User: The target is an Apea-like HEPN domain-containing protein from Alphaproteobacteria.

Target sequence: MNRWEGWPQDEALRNLLLGYFLNFARLEFAMKAGGFGAIQYGAYQPSWRAFKEAMRGQPLPDGLKAAHQYLWDSPPNKQTDRHEWRPIEPRDDWAFVIDCVKTVRNNLFHGGKIPFRPNRDPELISQCDRILLALVAHGPEDVARQFEVAAA

Starting minibinder: SRRASASSRRFARALLEELLEMVSSPEFWADYAASRGIDSGGASAEAREGLAEFRDFLLREVRRLLQ

Co-folded model of the target and the binder:
């Protein structure tokens, strides 16, 4: 079983992290199935570029105001060079919150160089999870449909 | 720091191994299907096929990230 220093002992925190991965994967699956995919590196992959373009110009909904403010005040760090990490530049648009959601997932699961601190950042994960679900609710209808077909 | 980075990589791998165990479990998928109403003859073939495709996608993603 998973035995690592810092592995969450709190069931609620563990479920939050696993749930975030599952929701992110479900959305990527729905993007591929819903017409927001592209060939990348010889394989059909979800296209976040196409998804961002579909969201361009749409205002962030009032229900995301708190999540957006949280990310504006405390944006996740993104690796910008071999030894350099910088916060994502805040913006008042969907592209910014999408970049945050993607960066948080990458930092959790691709072995990013900046330590993830699950006991100090559960709020970040929670806010990003809300944004994931809002992307379904406010994004392209074909993606929302495929998200429901992929279930739960 | 290098110690902090190594700690982060061990955490990421532990989380992915937990995910792999969970999504490899027939019990997980039985519960997931039940939560969606796909667990018996009332569900459409399309719904069952969609669930199988998602399961295969998810397994591939977790295995890829563990490589």
């Amino acid at each position: 079983m998973n035995r690592w220093e810092g592995w969450p002992q709190d069931e609620a925190l563990r479920n939050l992290l696993l749930g975030y991965f599952l929701n992110f994967a479900r959305l990527e699956f729905a993007m591929k199935a819903g017409g927001f995919g592209a060939i990348q590196y010889g394989a059909y992959q979800p296209s976040w570029r196409a998804f961002k373009e579909a969201m361009r110009g749409q205002p962030l909904p009032d229900g995301l105001k708190a999540a957006h403010q949280y990310l504006w005040d405390s944006p996740p760090n993104k690796q910008t060079d071999r030894h350099e990490w910088r916060p994502i530049e805040p913006r008042d648009d969907w592209a910014f919150v999408i970049d945050c959601v993607k960066t948080v997932r990458n930092n959790l699961f691709h072995g990013g160089k900046i330590p993830f601190r699950p006991n100090r950042d559960p709020e970040l994960i929670s806010q990003c999870d809300r944004i994931l679900l809002a992307l379904v609710a406010h994004g392209p209808e074909d993606v929302a449909r495929q998200f429901e077909v992929a279930a739960a | 720091s290098r110690r902090a980075s190594a700690s982060s990589r061990r955490f990421a791998r532990a989380l992915l191994e937990e995910l792999l165990e969970m999504v490899s479990s027939p019990e997980f998928w039985a519960d997931y299907a039940a939560s969606r109403g796909i667990d018996s003859g009332g569900a459409s073939a399309e719904a069952r096929e969609g669930l199988a495709e998602f399961r295969d996608f998810l397994l591939r993603e977790v295995r890829r990230l563990l490589q």

Model: Every structure and binding outcome here is a computer prediction, not a measurement.

User: What happens with E to P at binder position 61?

Model: It is predicted to weaken binding. E61, in the binder's third helix, forms a salt bridge with the target's R105, though it also lies near the like-charged E28. With proline, no reliable bound arrangement emerges. Proline removes the charge and tends to disrupt helices, and either could contribute. The starting design remains the reference.

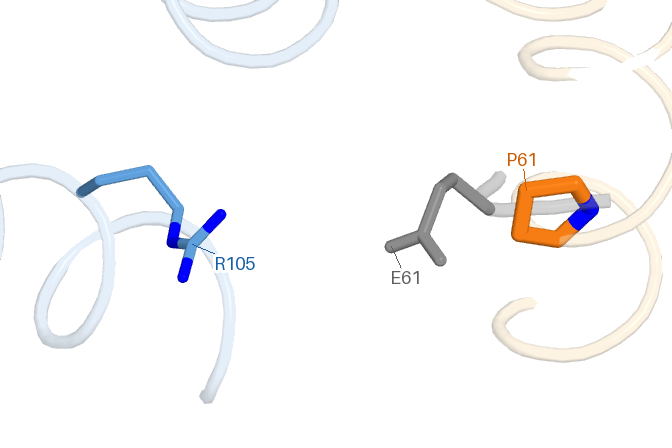
E to P at position 61 beside target R105, with the old side chain gray, the new one orange and target residues blue. These views use one predicted model apiece and draw its polar contacts as dashes; some don't hold up in repeat predictions, and the text doesn't count them.

User: And E to Q at position 17?

Model: This edit is predicted to be tolerated, with essentially no change. Neither side chain makes lasting contact with the target from this spot in the first helix, so the charge seems to matter little. The reference keeps E17.

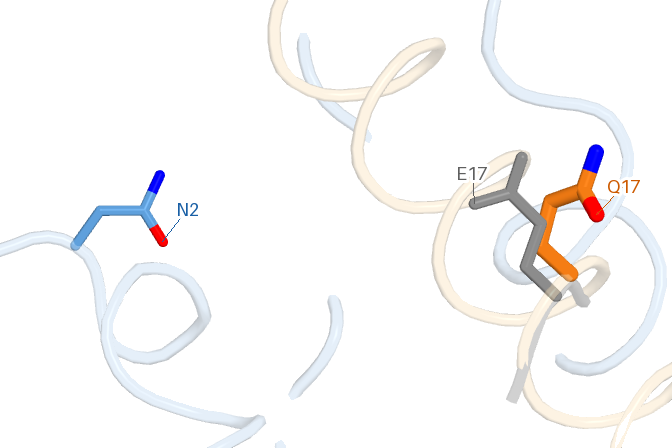
E to Q at position 17, with target N2.

User: What about R to W at position 3?

Model: That is expected to help. In the binder's opening loop, arginine has no consistent partner, whereas tryptophan rests against the target's Q79. The broad ring may supply useful surface, even though binder R9 loses contact with target G111. This design becomes the reference.

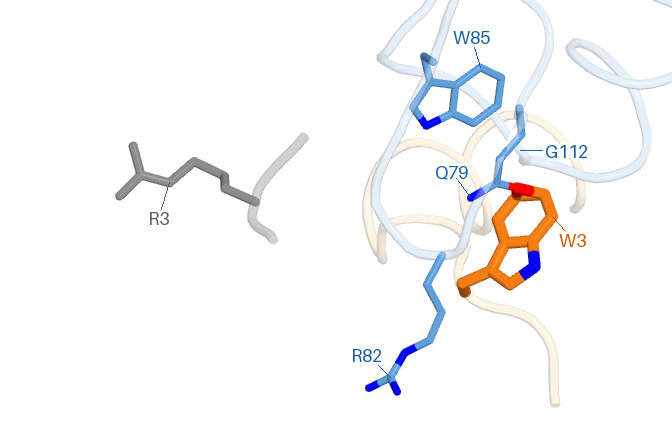
R to W at position 3, with the old binder overlaid on the new pose near target Q79, R82, W85 and G112.

User: How does R to E at position 10 fare?

Model: The design is predicted to bind better. In the reference, R10 in the first helix only grazes the target's W4, while glutamate lies against it and gains a backbone hydrogen bond. The binder also shifts, losing a hydrogen bond from its S8 to the backbone of target K113 and bringing its R9 near that positive residue. The benefit may therefore reflect the new seating as much as the charge reversal. E10 is carried forward.

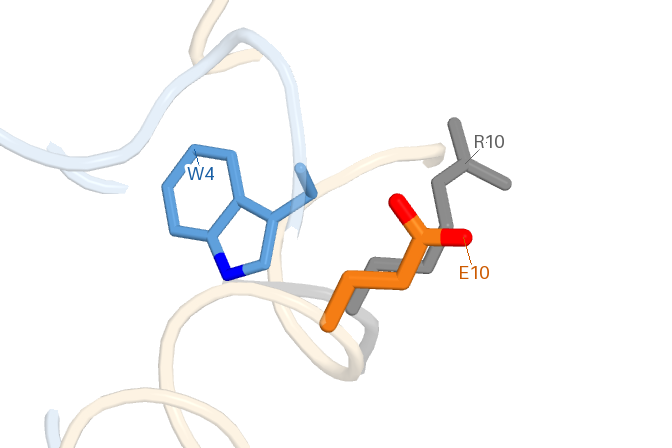
R to E at position 10, with target W4.

User: What does F to N at position 57 do?

Model: It is predicted to destabilize the complex. From the third helix, F57 covers the target's A25, E28, F29 and K32. Asparagine offers only a hydrogen bond to K32, and binder L58 loses touch with target L22. A small polar group apparently cannot replace that broad nonpolar cover, so F57 stays.

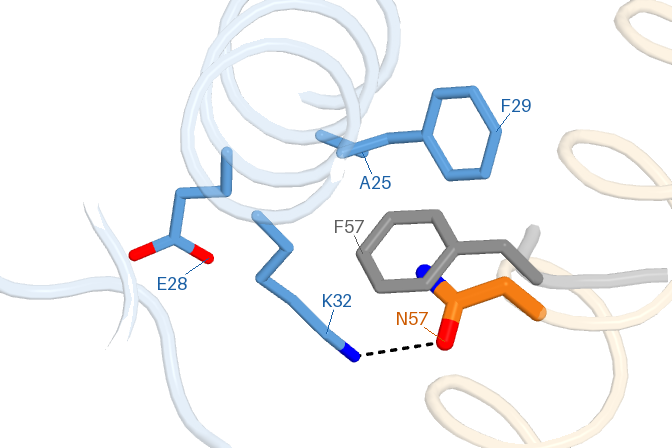
F to N at position 57, with target A25, E28, F29 and K32.

User: And F to L at the same position?

Model: Leucine is predicted to be severely damaging. The ring's contacts give way to a complex with no dependable pose. Together with asparagine, this suggests that the site needs phenylalanine's size and flat shape, beyond hydrophobicity alone. The reference is unchanged.

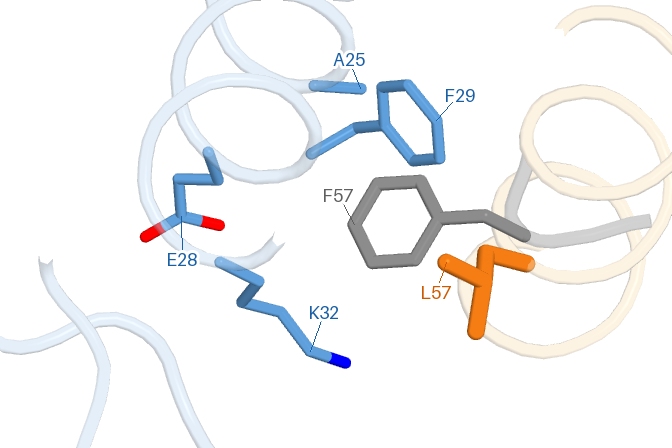
F to L at position 57, with target A25, E28, F29 and K32.

User: What about L to F at position 65?

Model: This is predicted to strengthen binding greatly. Near the end of the third helix, leucine touches the target's F21 and H110. Phenylalanine keeps these and reaches R105 and F109, probably filling this largely aromatic patch more completely. The gain comes despite losing the salt bridge between binder E61 and target R105. The reference now includes F65.

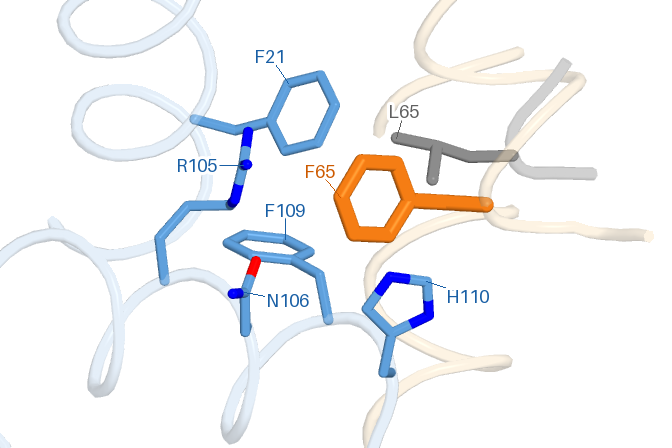
L to F at position 65, with target F21, R105, N106, F109 and H110.

User: How about A to L at position 6?

Model: The edit is expected to be neutral. Alanine in the opening loop brushes the target's P115, and leucine leans on its W4 instead, while binder F54 loses contact with target A25. The exchange brings no evident net gain, and A6 is retained.

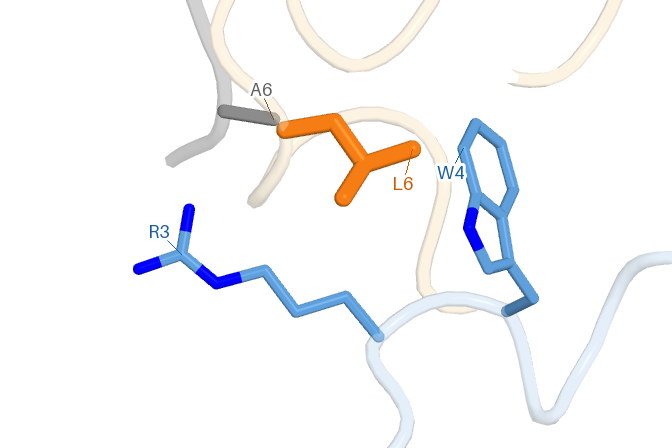
A to L at position 6, with target R3 and W4.

User: What if position 65 goes from F to R?

Model: That is expected to hurt badly. Arginine still meets the target's F21 and H110, even hydrogen bonding to the histidine, but gives up F109 and sets a positive charge beside R105. Lost aromatic packing and repulsion likely outweigh the new bond. F65 stays.

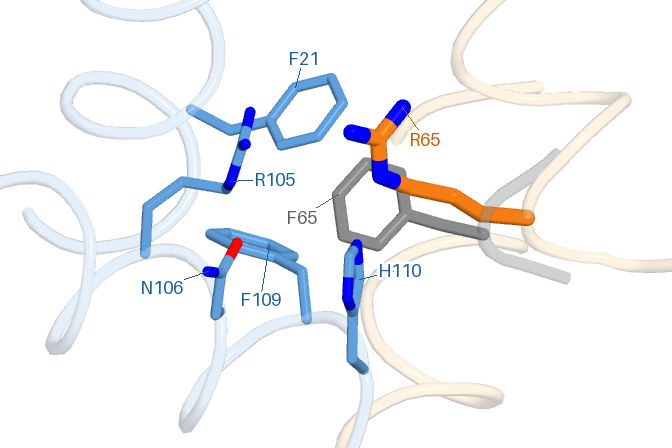
F to R at position 65, with target F21, R105, N106, F109 and H110.

User: And L to W at position 15?

Model: The design is predicted to bind much worse. L15, in the first helix, nestles among the target's W7, L17, L108 and F109. Tryptophan adds L18 and F21 but loses L108. Its bulk may fit poorly in a space that leucine already fills, although the contacts alone do not explain so large a drop. The reference keeps leucine.

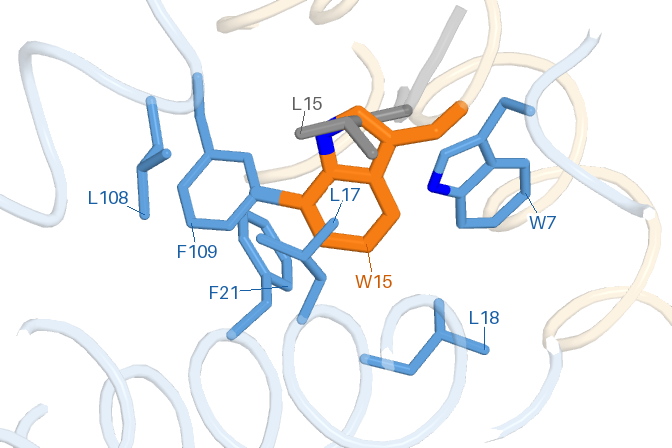
L to W at position 15, with target W7, L17, L18, F21, L108 and F109.

User: What comes of F to K at position 54?

Model: It is predicted to destabilize the complex severely. F54, in the third helix, lies against the target's A25, R26 and F29, and with lysine no trustworthy pose is found. Replacing the ring with a positive charge near R26 plausibly costs packing and adds repulsion. The edit is dropped.

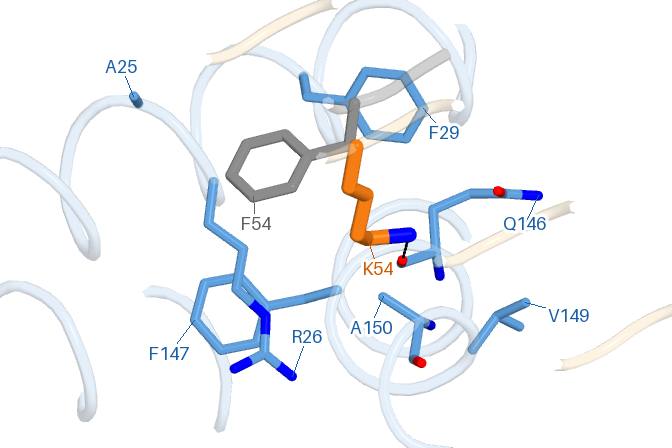
F to K at position 54, with nearby target residues including A25, R26 and F29.

User: How does R to K at position 9 turn out?

Model: Lysine is predicted to be tolerated, performing about as well as arginine. At this edge of the first helix, arginine skims the target's G111 and G112, and lysine skims just G111. Both are long and positive, which may make them interchangeable here. R9 remains in the reference.

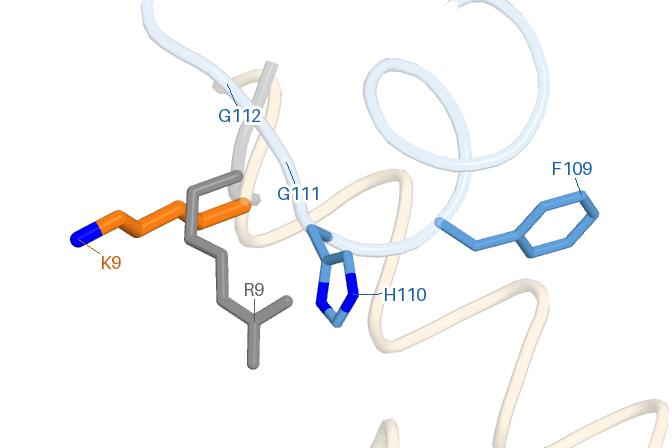
R to K at position 9, with target F109, H110, G111 and G112.

User: What about L to A at position 19?

Model: This is predicted to weaken binding. L19 in the first helix spans the target's L18, F21 and L22, but alanine reaches only F21, and binder L58 also loses target L22. The short side chain probably leaves a gap in the hydrophobic interface. L19 is kept.

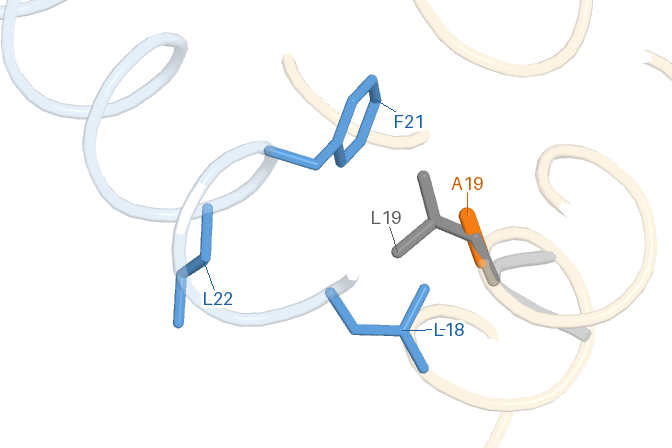
L to A at position 19, with target L18, F21 and L22.

User: And R to T at position 9?

Model: Threonine is expected to hurt. It loses arginine's light touch on the target's glycines. Some contacts form elsewhere, but binder F11, L15 and E18 separate from target W4, L108 and W7, respectively. Since lysine is tolerated, length or charge may matter, or branched threonine may suit the helix less well. The reference stands.

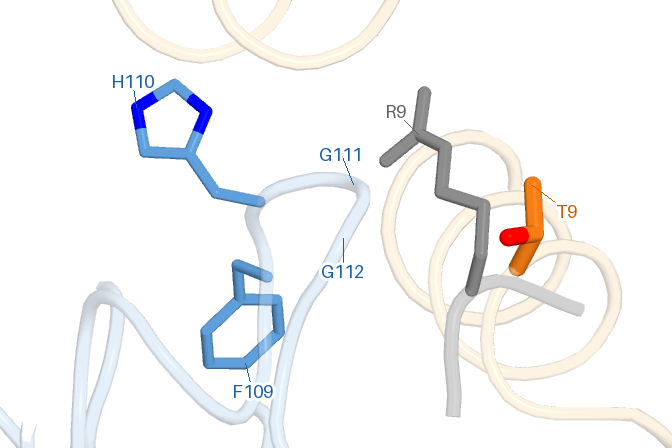
R to T at position 9, with target F109, H110, G111 and G112.

User: What does L to I at position 19 do?

Model: It is predicted to be damaging. Isoleucine holds on to the target's L18 and F21 but, like alanine, misses L22. Binder F54 also loses target A25. Isoleucine matches leucine in size, so its earlier branch point probably explains the poorer fit. Leucine stays.

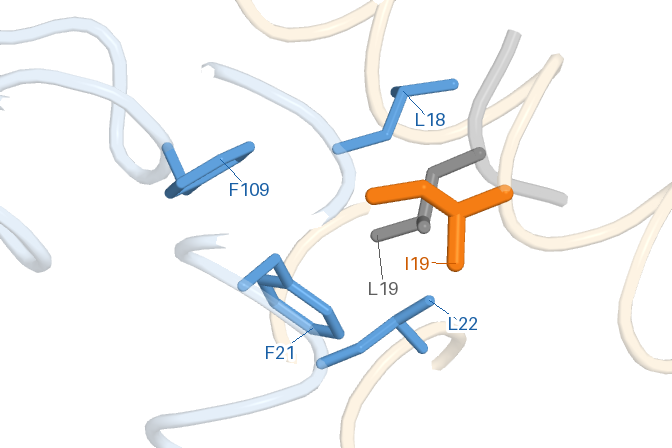
L to I at position 19, with target L18, F21, L22 and F109.

User: And L to Q there?

Model: Glutamine is predicted to weaken binding sharply. It touches the target's L18 and F21 and hydrogen bonds to the L18 backbone, while binder Y32 gains a hydrogen bond to target R26. Yet both position 19 and binder L58 lose target L22. Burying a polar amide likely compounds that loss, and the edit is not kept.

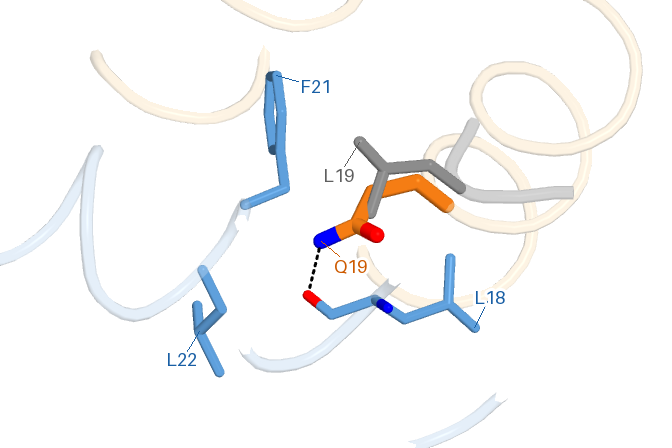
L to Q at position 19, with target L18, F21 and L22.

User: How about S to Y at position 35?

Model: The design is predicted to bind worse. Neither residue at this second-helix position engages the target consistently, so direct contacts do not explain the result. The binder does shift, parting its E18 from target W7 and its F54 from target A25. The reference keeps S35.

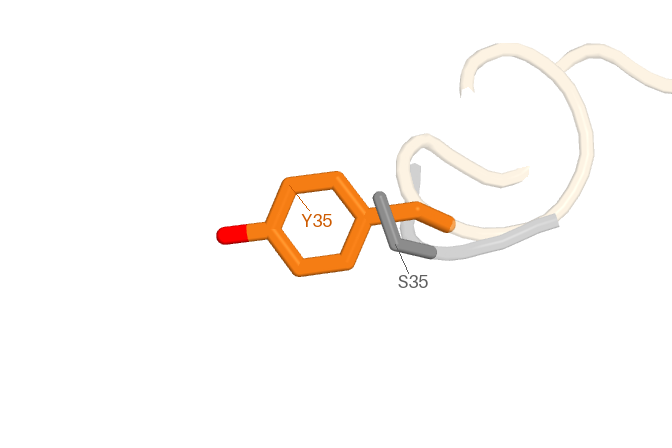
S to Y at position 35, with no target residue close enough to be drawn.

User: What happens with S to Y at position 8?

Model: It is predicted to destabilize the complex. Early in the first helix, serine sits against the target's G111 and hydrogen bonds to the G112 backbone. Tyrosine instead meets L17, L108 and F116 and bonds to the L108 backbone. The binder moves, gaining some contacts, but its A12 and L15 lose target F109, and L15 also loses L108. The ring seems to win its place by displacing the helix. S8 stays.

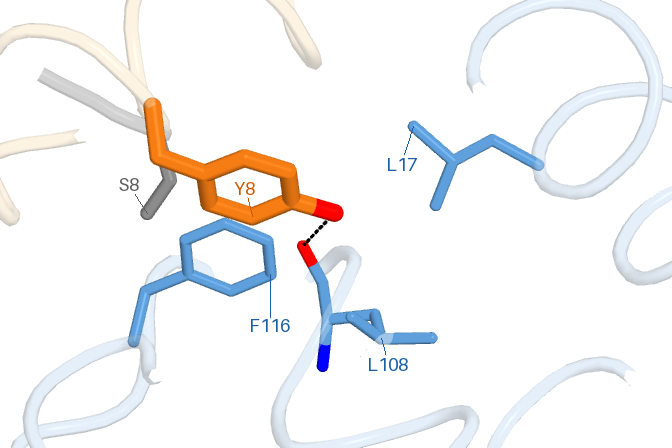
S to Y at position 8, with the old binder overlaid on the new pose near target L17, L108 and F116.

User: Which design is best overall?

Model: The one combining R to W at position 3, R to E at position 10 and L to F at position 65. It is predicted to bind far better than the start, with a confidently modelled interface. Its W3 now contacts target N2 and W7 rather than Q79, so that loop's placement is uncertain.

Final sequence: SRWASASSREFARALLEELLEMVSSPEFWADYAASRGIDSGGASAEAREGLAEFRDFLLREVRRFLQ

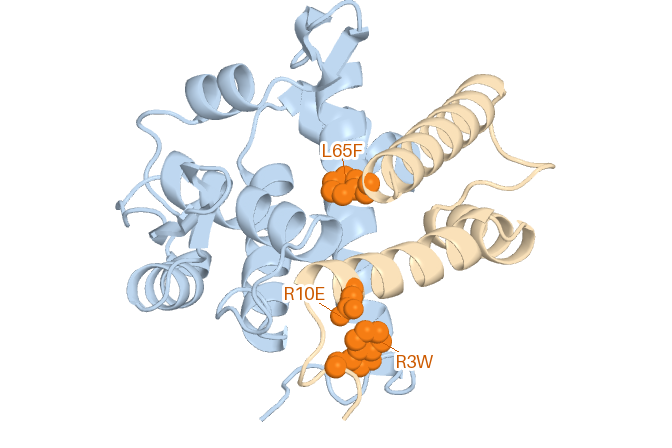
The final complex, with the target pale blue, the binder pale orange and side chains that differ from the start as orange spheres.

User: What does this target want from a binder?

Model: The predictions favor well-fitted nonpolar side chains on the binder's first and third helices. Leucine suits position 15, against target W7, L17, L108 and F109, and position 19, against L18, F21 and L22. Phenylalanine suits positions 54 and 57, around target A25 and F29, and position 65, among F21, R105, F109 and H110. Binder F11, L16, L58 and V62 extend this surface, though no trial edits them.

Near the binder's N-terminus, the predictions favor tryptophan at 3, small serine at 8, arginine or lysine at 9 and glutamate at 10. They disfavor polar or positive replacements in the hydrophobic contact surface, even with new hydrogen bonds, as well as leucine at 57, smaller or differently branched residues at 19, proline at 61 and bulky rings at 8, 15 or 35.